User: One arginine dominates this site: it sits mid-helix on the target, with binder side chains crowding it from several directions. The target is a helix-turn-helix domain protein from Crateriforma conspicua, and the binder is a nanobody. I want to know which mutations make it a better binder.
Target sequence: MSVVTESARIGENVRVVDLEPLTVNSRKAAQLLDISPRKLQDLTAPRGPIKSVKIGRVHSYPVEHLRRYLRDLAAKTA
Starting nanobody: EVQLQESGGGLVQAGGSLRLSCAASGRTSDIAFMGWFRQAPGKEREFVAEIYVASGSTYYADSVKGRFTISRDNAKNTVYLQMNSLKPEDTAVYYCAATDYSRLSRFYWGQGTQVTVSS

Predicted structure:
């Protein structure tokens, strides 16, 4: 066995179920909304209605915030 | 392709309760969200409640918080809306809605069920 991935105790006891709402990065957020990354940027606060969260230098999107935007759109297009 | 069928609507007096059901069929394994919208005559459709299937997290419109409860039976691909303390302003056609994981922007809609709350 020649391939060894260092496992510096990464992953111990971090449980996804302990997190509040699921969050995604900007690439996944754009994919989930079926829009371009540029369009997502325009829709992200303060430029637009979707609030994101910064954790350190990482820009992330709670799925609930994406869903709120989509629910508002669905109401308007009825 | 997901099909949604609502049931449980009807006429009820103010202060009463109703439980709506929405059964999903077709390609249900990828459903991410299920929920309810409503539309009163002459008004725009509005969000009522939804549940995120993966976590069970729920979200409600402010106008129904504390009175309505959404729940889901995982084994039956069915969501319920328990409506308590009903008011005449809750009168509307209630629509079940669902979204799958691949296109959160695409909503599947049921045909609606009428709820009428008399004073």
């Amino acid at each position: 066995m020649s391939v060894v991935t260092e496992s510096a105790r990464i992953g111990e006891n971090v449980r996804v179920v302990d997190l509040e709402p699921l969050t995604v990065n900007s690439r996944k957020a754009a994919q989930l909304l079926d829009i371009s990354p540029r369009k997502l940027q325009d829709l992200t606060a303060p430029r637009g209605p979707i609030k994101s969260v910064k954790i350190g230098r990482v820009h992330s999107y709670p799925v609930e915030h994406l869903r709120r935007y989509l629910r508002d759109l669905a109401a308007k297009t009825a | 392709e997901v099909q949604l069928q609502e049931s449980g609507g009807g006429l009820v007096q103010a202060g009463g309760s109703l439980r709506l059901s929405c059964a999903a069929s077709g390609r249900t394994s990828d459903i991410a969200f299920m929920g309810w919208f409503r539309q009163a005559p002459g008004k725009e459709r509005e969000f009522v409640a939804e549940i995120y299937v993966a976590s069970g997290s729920t979200y409600y419109a402010d106008s129904v918080k504390g009175r309505f409860t959404i729940s889901r039976d995982n084994a039956k691909n069915t969501v319920y809306l328990q409506m308590n303390s009903l008011k005449p302003e809750d009168t509307a056609v209630y629509y079940c809605a669902a979204t799958d994981y691949s296109r959160l922007s695409r909503f599947y809609w049921g045909q609606g069920t009428q709820v009428t709350v008399s004073s």

Model: That arginine is target Arg67, counting straight along each chain rather than by an antibody scheme. In the starting model, binder Phe33 (CDR1) lies against it, Glu50 (CDR2) forms salt bridges with it and target Arg71, and Thr99 (CDR3) hydrogen-bonds to it. All of this is modelled: the poses are computed, and each verdict on binding rests on a predicted score for the interface, not an experiment.

User: Start with a double mutant, A54S in CDR2 and L104Y in CDR3. Ala54 has no steady contact. Leu104 packs on target Leu32, pairs with it backbone to backbone, and makes a backbone hydrogen bond to Arg67. Is the pair predicted to improve or worsen binding?

Model: It is predicted to improve it, so this mutant becomes the current lead. Tyr104 keeps the backbone bonds and now packs on target Val63 and Arg67 as well as Leu32, while Ser54 rests on target Glu20. The larger aromatic side chain probably helps by covering more surface, though the two mutations aren't separated.

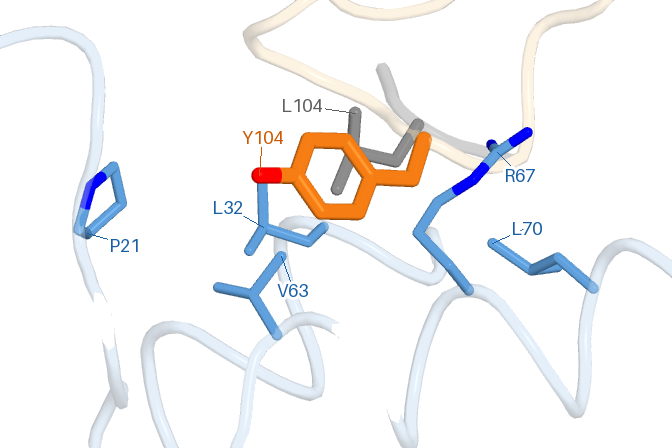
Close-up of L104Y, old side chain gray, new one orange and target residues blue, including Leu32, Val63 and Arg67, with the old binder laid onto the new pose. Only one of the repeated predictions is pictured each time, with dashes for its possible hydrogen bonds; a bond that most other predictions lack is treated as absent in the text.

User: Next, F33Y, Y52E and Y104L together. In the current lead, Phe33 packs on target Val63 and Arg67, Tyr52 in CDR2 packs on Glu20, and Tyr104 has the contacts you just gave. Does this compromise predicted binding?

Model: Yes, binding is predicted to be compromised, and the current lead stays. Tyr33 touches only Arg67, Glu52 has no steady contact, and Leu104 keeps its backbone bonds but loses its packing. An acid at 52 probably sits badly near the target's own Glu20, but the blame can't be divided among three mutations.

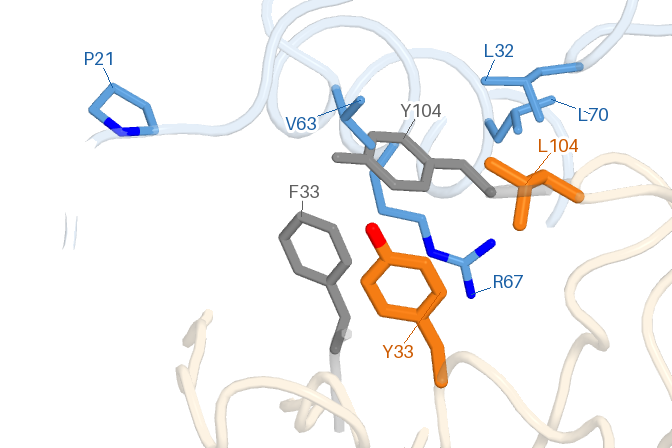
Close-up of Y104L and F33Y, with target Leu32, Val63 and Arg67 among the residues drawn.

User: Take position 33 alone: F33M, replacing the phenylalanine that packs on Val63 and Arg67. Is that predicted to be favourable or unfavourable?

Model: Unfavourable, by a large predicted margin. The model doesn't settle on a reliable placement for this mutant, so there are no new contacts to read. Methionine is greasy too, but it lacks the flat aromatic ring that phenylalanine offers Arg67, which may be what is missed.

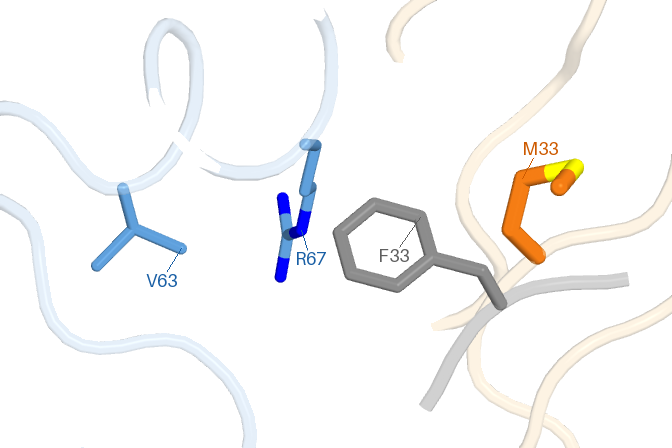
Close-up of F33M beside target Val63 and Arg67.

User: Now S55K in CDR2. Ser55 has no steady contact with the target in the current lead. Is the mutation expected to reduce binding?

Model: No, predicted binding holds at about the same level, and the current lead is kept. The Lys55 side chain hydrogen-bonds to the backbone of target Glu20 and packs on Leu22. The contacts don't explain why these additions bring no gain.

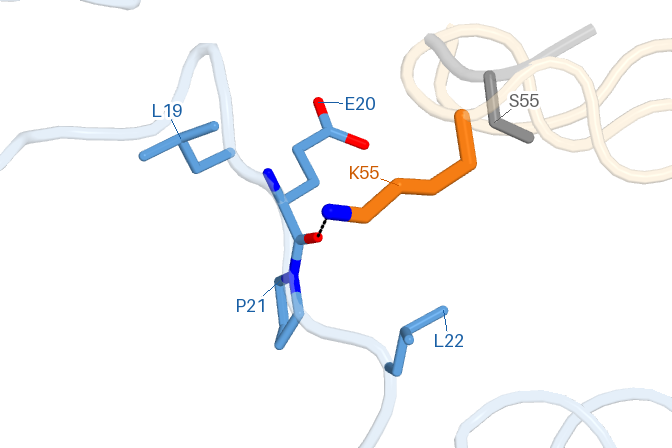
Close-up of S55K near target Leu19, Glu20, Pro21 and Leu22.

User: Y59R in CDR2 with S102E in CDR3. Tyr59 packs on target Glu64, and Ser102 has only fleeting contact with Gln31 and Leu32. Tighter, looser, or the same predicted binding?

Model: About the same, so neither mutation is carried forward. Arg59 adds a salt bridge to Glu64, while Glu102 touches no more than serine did. In exchange, Tyr104 loses its backbone hydrogen bond to Arg67, and binder Glu50 ends up near Glu64, two like charges together. Those costs may cancel the new salt bridge.

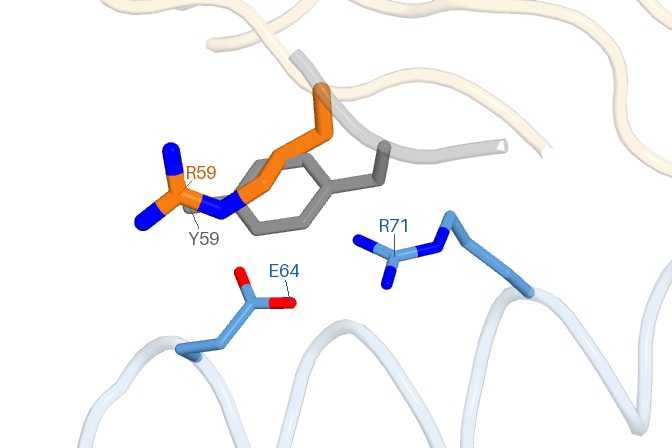
Close-up of Y59R with target Glu64 and Arg71.

User: A triple mutant: F33H, Y52D and F107K. Phe33 packs on Val63 and Arg67, Tyr52 on Glu20, and Phe107 in CDR3 on target Leu70 and Ala74. Is it predicted to weaken or strengthen binding?

Model: It weakens it, and the predicted loss is large. No dependable pose emerges, so the new contacts are unknown. A charged lysine is a poor match for the greasy surface of Leu70 and Ala74, and that may contribute, but the three mutations can't be told apart.

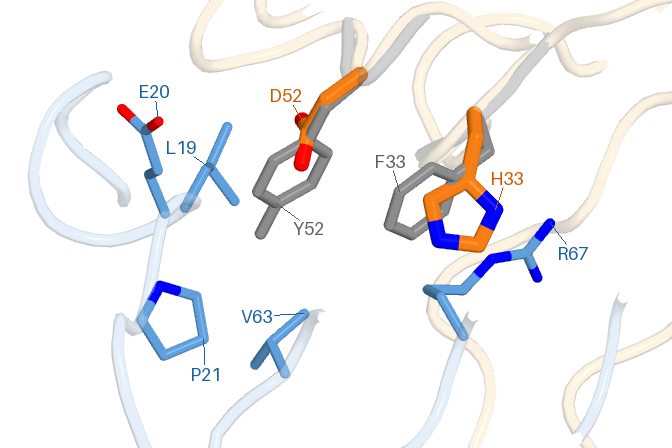
Close-up of Y52D and F33H laid onto the earlier design's pose, with target Glu20, Val63 and Arg67 among the residues drawn.

User: T99L, in CDR3. Thr99 hydrogen-bonds to Arg67 and packs against it. Can you tell me whether the swap is predicted to improve or worsen binding?

Model: It is predicted to worsen it greatly. Again the modelled complex is too uncertain to give contacts. Leucine's side chain can't hydrogen-bond, so it can't replace threonine's polar contact with the arginine. That is a plausible reason, not an established one.

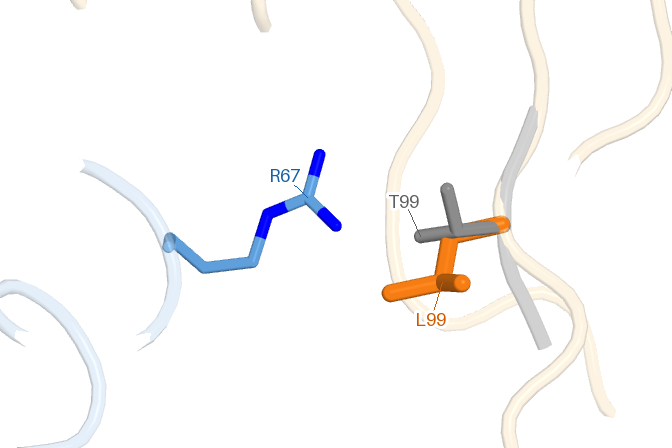
Close-up of T99L laid onto the earlier design's pose, with target Arg67.

User: Back to position 55, this time S55T, again starting from a serine without steady contacts. Does it compromise predicted binding?

Model: No, binding is predicted to stay intact, with no real change either way. Thr55 just grazes target Leu22, and neighbouring Ser54 now packs on Asp18. A small polar residue replaces another at a spot that carries little of the interface, which fits the flat result.

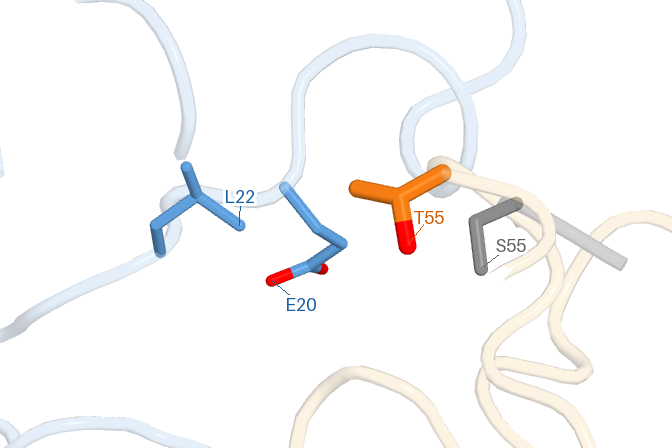
Close-up of S55T with target Glu20 and Leu22.

User: Then A32F in CDR1, S54E and Y104L as a set. Ala32 has no steady contact, Ser54 packs on Glu20, and Tyr104 covers Leu32, Val63 and Arg67. Favourable or unfavourable?

Model: Unfavourable, by prediction; the current lead stands. The pose is unreliable, so contacts can't settle the cause. Glu54 would bring a negative charge towards target Glu20, a likely source of repulsion. Y104L has now appeared in two losing groups, though never alone.

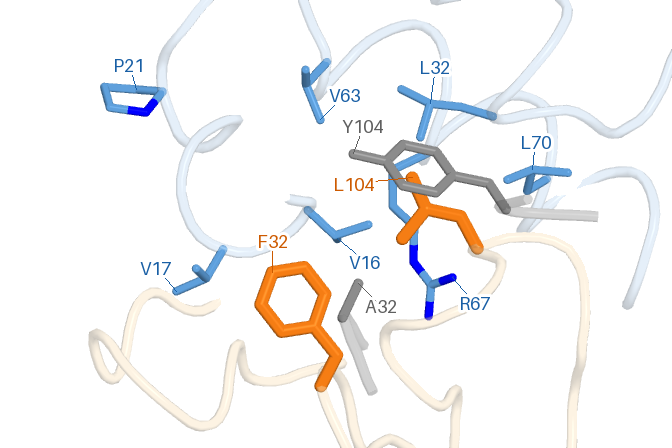
Close-up of Y104L and A32F, with target Val17, Leu32, Val63 and Arg67 among the residues drawn.

User: R103D and Y104R, side by side in CDR3. Arg103 packs on target Asp34, and Tyr104 is as before. Is this pair predicted to reduce binding?

Model: Yes, it is predicted to reduce it. The model gives no trustworthy contacts for the pair. Both mutations would set like charges near each other, Asp103 by target Asp34 and Arg104 by Arg67, so repulsion is a reasonable guess. Their separate shares remain unknown.

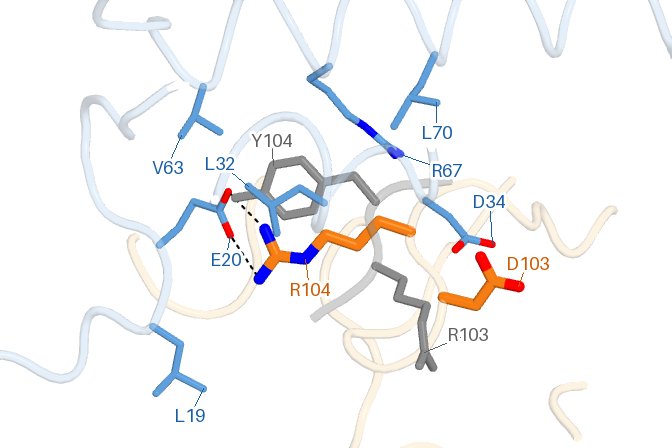
Close-up of Y104R and R103D, with target Leu32, Asp34 and Arg67 among the residues drawn.

User: F107L by itself. Phe107 packs on target Leu70 and Ala74, and leucine is also greasy. What is the predicted verdict: tighter, looser, or the same?

Model: Looser, by a wide predicted margin. No firm pose is available to show what Leu107 does. Since leucine keeps the greasy character, that alone seems not to be enough here; the size or the ring of the aromatic side chain probably matters.

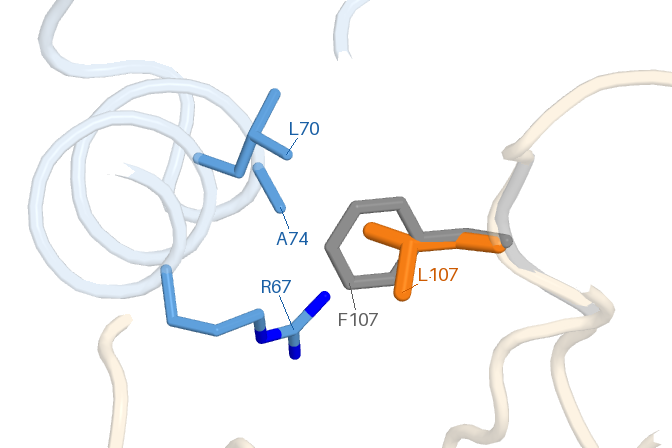
Close-up of F107L laid onto the earlier design's pose, with target Arg67, Leu70 and Ala74.

User: What about E50Y? Glu50 makes salt bridges with both Arg67 and Arg71 and packs on Arg71. Does the mutation weaken or strengthen predicted binding?

Model: It weakens it severely, according to the prediction. The pose is too doubtful to list contacts for Tyr50. The simplest inference is charge: tyrosine is neutral at this site and can't form salt bridges with two arginines.

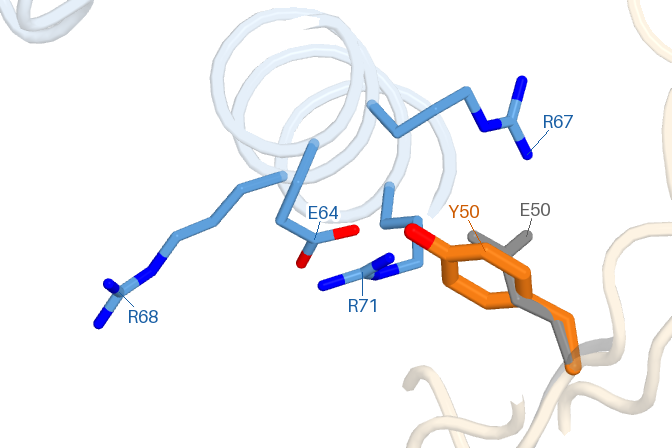
Close-up of E50Y laid onto the earlier design's pose, with target Glu64, Arg67, Arg68 and Arg71.

User: Y101R in CDR3. Tyr101 only brushes target Leu32 in the current lead. Is it predicted to improve or worsen binding?

Model: Neither; it looks neutral. Arg101 also does no more than brush Leu32. The new positive charge finds no steady acidic partner in this pose, which probably explains why nothing is gained.

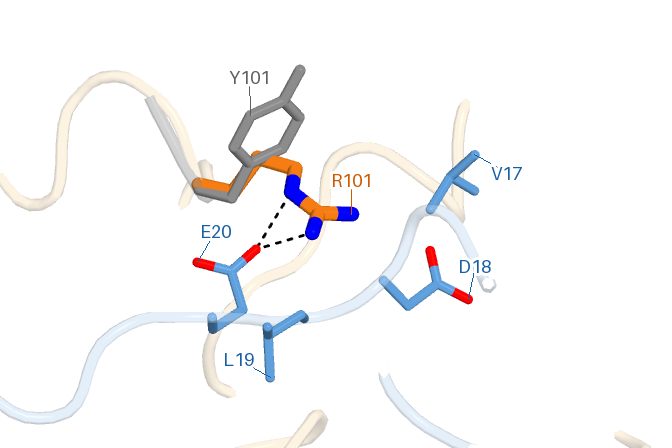
Close-up of Y101R with target Val17, Asp18, Leu19 and Glu20.

User: Another triple: F33Y, S105A and F107Y. Phe33 packs on Val63 and Arg67, and Phe107 on Leu70 and Ala74. Ser105 in CDR3 pairs with Leu32 backbone to backbone, packs on Leu33, and its side chain hydrogen-bonds to Leu33's backbone. Is predicted binding compromised?

Model: It isn't; binding is predicted to strengthen, and this mutant becomes the current lead. Tyr33 hydrogen-bonds to Glu20 and still packs on Arg67. Ala105 keeps the backbone pairing and the packing, and Tyr107 stays on Ala74. Tyr52 and Ser54 gain side-chain hydrogen bonds to the backbone of target Val17, and Tyr101 packs on that residue. Thr99 and Tyr104 lose their hydrogen bonds to Arg67, and Tyr104 its packing on Val63. Tyrosine keeps the ring and adds a polar group, which may help at 33, but no single mutation can claim the gain.

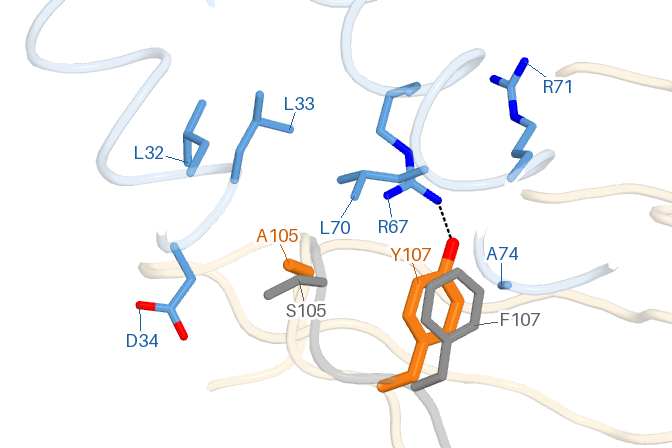
Close-up of S105A and F107Y, with target Leu32, Leu33, Leu70 and Ala74 among the residues drawn.

User: From this new lead, S29K in CDR1 plus E50L. Ser29 makes a backbone hydrogen bond to target Arg15, and Glu50 still bridges Arg67 and Arg71. Favourable or unfavourable?

Model: Unfavourable, with a large predicted loss. The pose can't be relied on for contacts. Leucine, like tyrosine before it, removes the negative charge facing the two arginines, so the likely reason is the same, although S29K could also contribute.

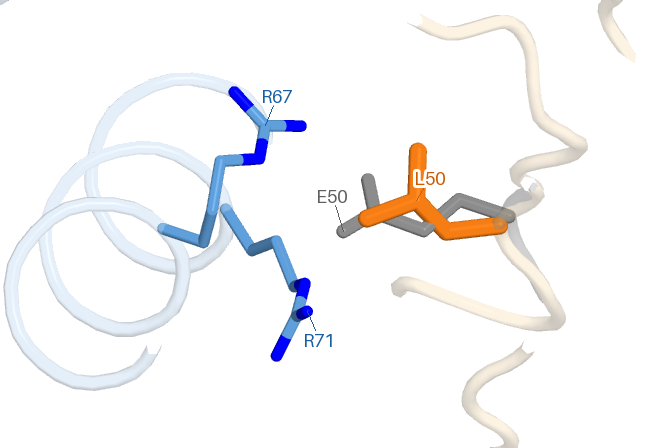
Close-up of E50L laid onto the earlier design's pose, with target Arg67 and Arg71.

User: Now S102E alone. Ser102 makes a backbone hydrogen bond to target Gln31. Is the mutation predicted to reduce binding?

Model: No, it is predicted to increase it, and S102E joins the current lead. Glu102 keeps the same backbone bond, and Tyr33 now also packs on Glu20. Yet Tyr52 and Ser54 lose their hydrogen bonds to Val17, and Tyr101 its packing there. The contacts don't account for the gain.

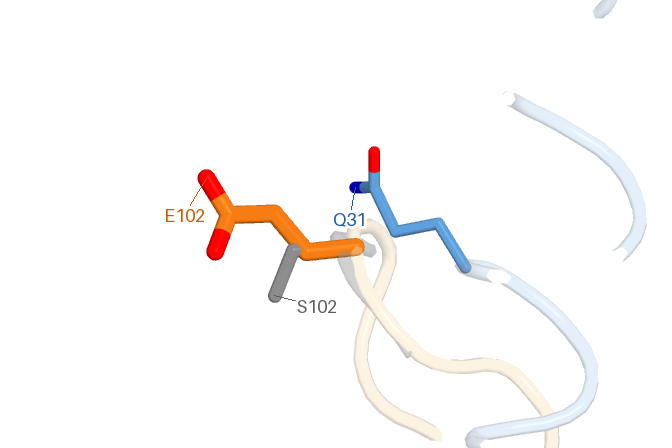
Close-up of S102E with target Gln31.

User: Y101R once more, but in this lead, where Tyr101 brushes both Asp18 and Leu32. Tighter, looser, or the same predicted binding?

Model: Tighter, by prediction, and the mutation is carried forward. Arg101 forms a salt bridge with Asp18, while Ser54 loses its hydrogen bond to that residue's backbone. Opposite charges meeting is the probable reason. The same mutation was neutral in the earlier lead, where that salt bridge was absent.

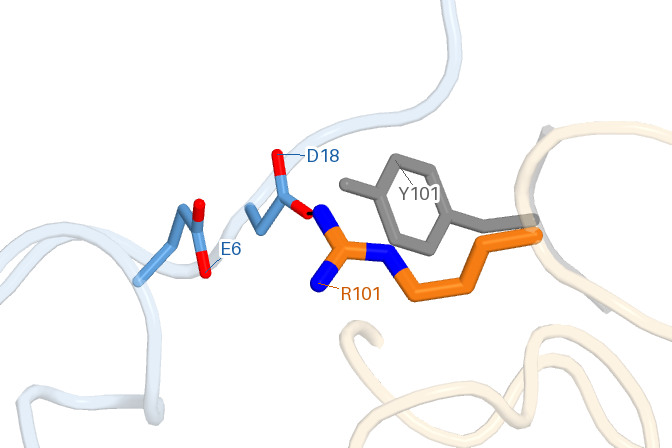
Close-up of Y101R with target Glu6 and Asp18.

User: Which design comes out best overall?

Model: This last mutant does. It is predicted to be far better than the starting nanobody, with moderate confidence in its modelled interface. It carries F33Y, A54S, Y101R, S102E, L104Y, S105A and F107Y.
Best design: EVQLQESGGGLVQAGGSLRLSCAASGRTSDIAYMGWFRQAPGKEREFVAEIYVSSGSTYYADSVKGRFTISRDNAKNTVYLQMNSLKPEDTAVYYCAATDRERYARYYWGQGTQVTVSS

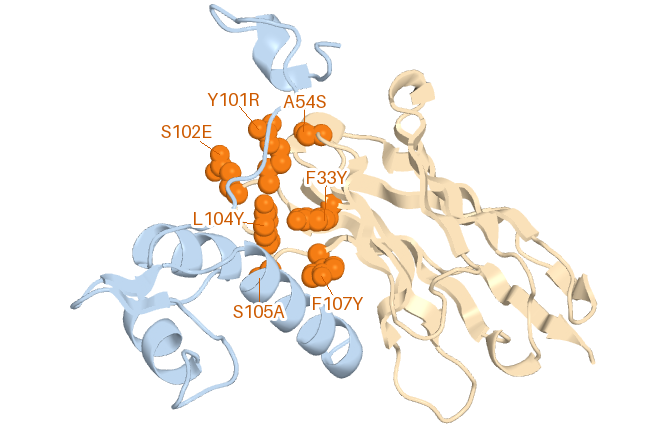
The whole final complex, target pale blue and binder pale orange, with the side chains that differ from the start shown as orange spheres.

User: So what does this target want from a binder?

Model: The predictions favor a negative charge at binder position 50, facing target Arg67 and Arg71: tyrosine there alone, and leucine alongside S29K, both cost heavily. They favor an aromatic ring at 33, by Arg67, and at 107, by Ala74. Methionine at 33 and leucine at 107 each fail badly alone, while phenylalanine and tyrosine both appear in leads at either position. Whether tyrosine beats phenylalanine is unresolved.

Tyrosine looks best at 104, over Leu32 and Arg67, though every test there came with other mutations. Threonine at 99 is worth keeping, since leucine is costly. The reason is less sure, because the lead improved even as threonine's hydrogen bond to Arg67 disappeared.

Around the target's acids, Asp18, Glu20 and Asp34, positive or neutral polar side chains suit better. Arg101 pays off when it reaches Asp18, and Arg103 pairs with Asp34 in the final model. Acids at 52, 54 and 103 are best avoided, with the caveat that each was tried only in a losing group. Glu102 is a reminder not to ban acids everywhere: it helps in the later lead, for reasons the contacts don't show. Position 55 tolerates change without rewarding it, so effort is better spent on the arginine-facing centre and the acidic edge.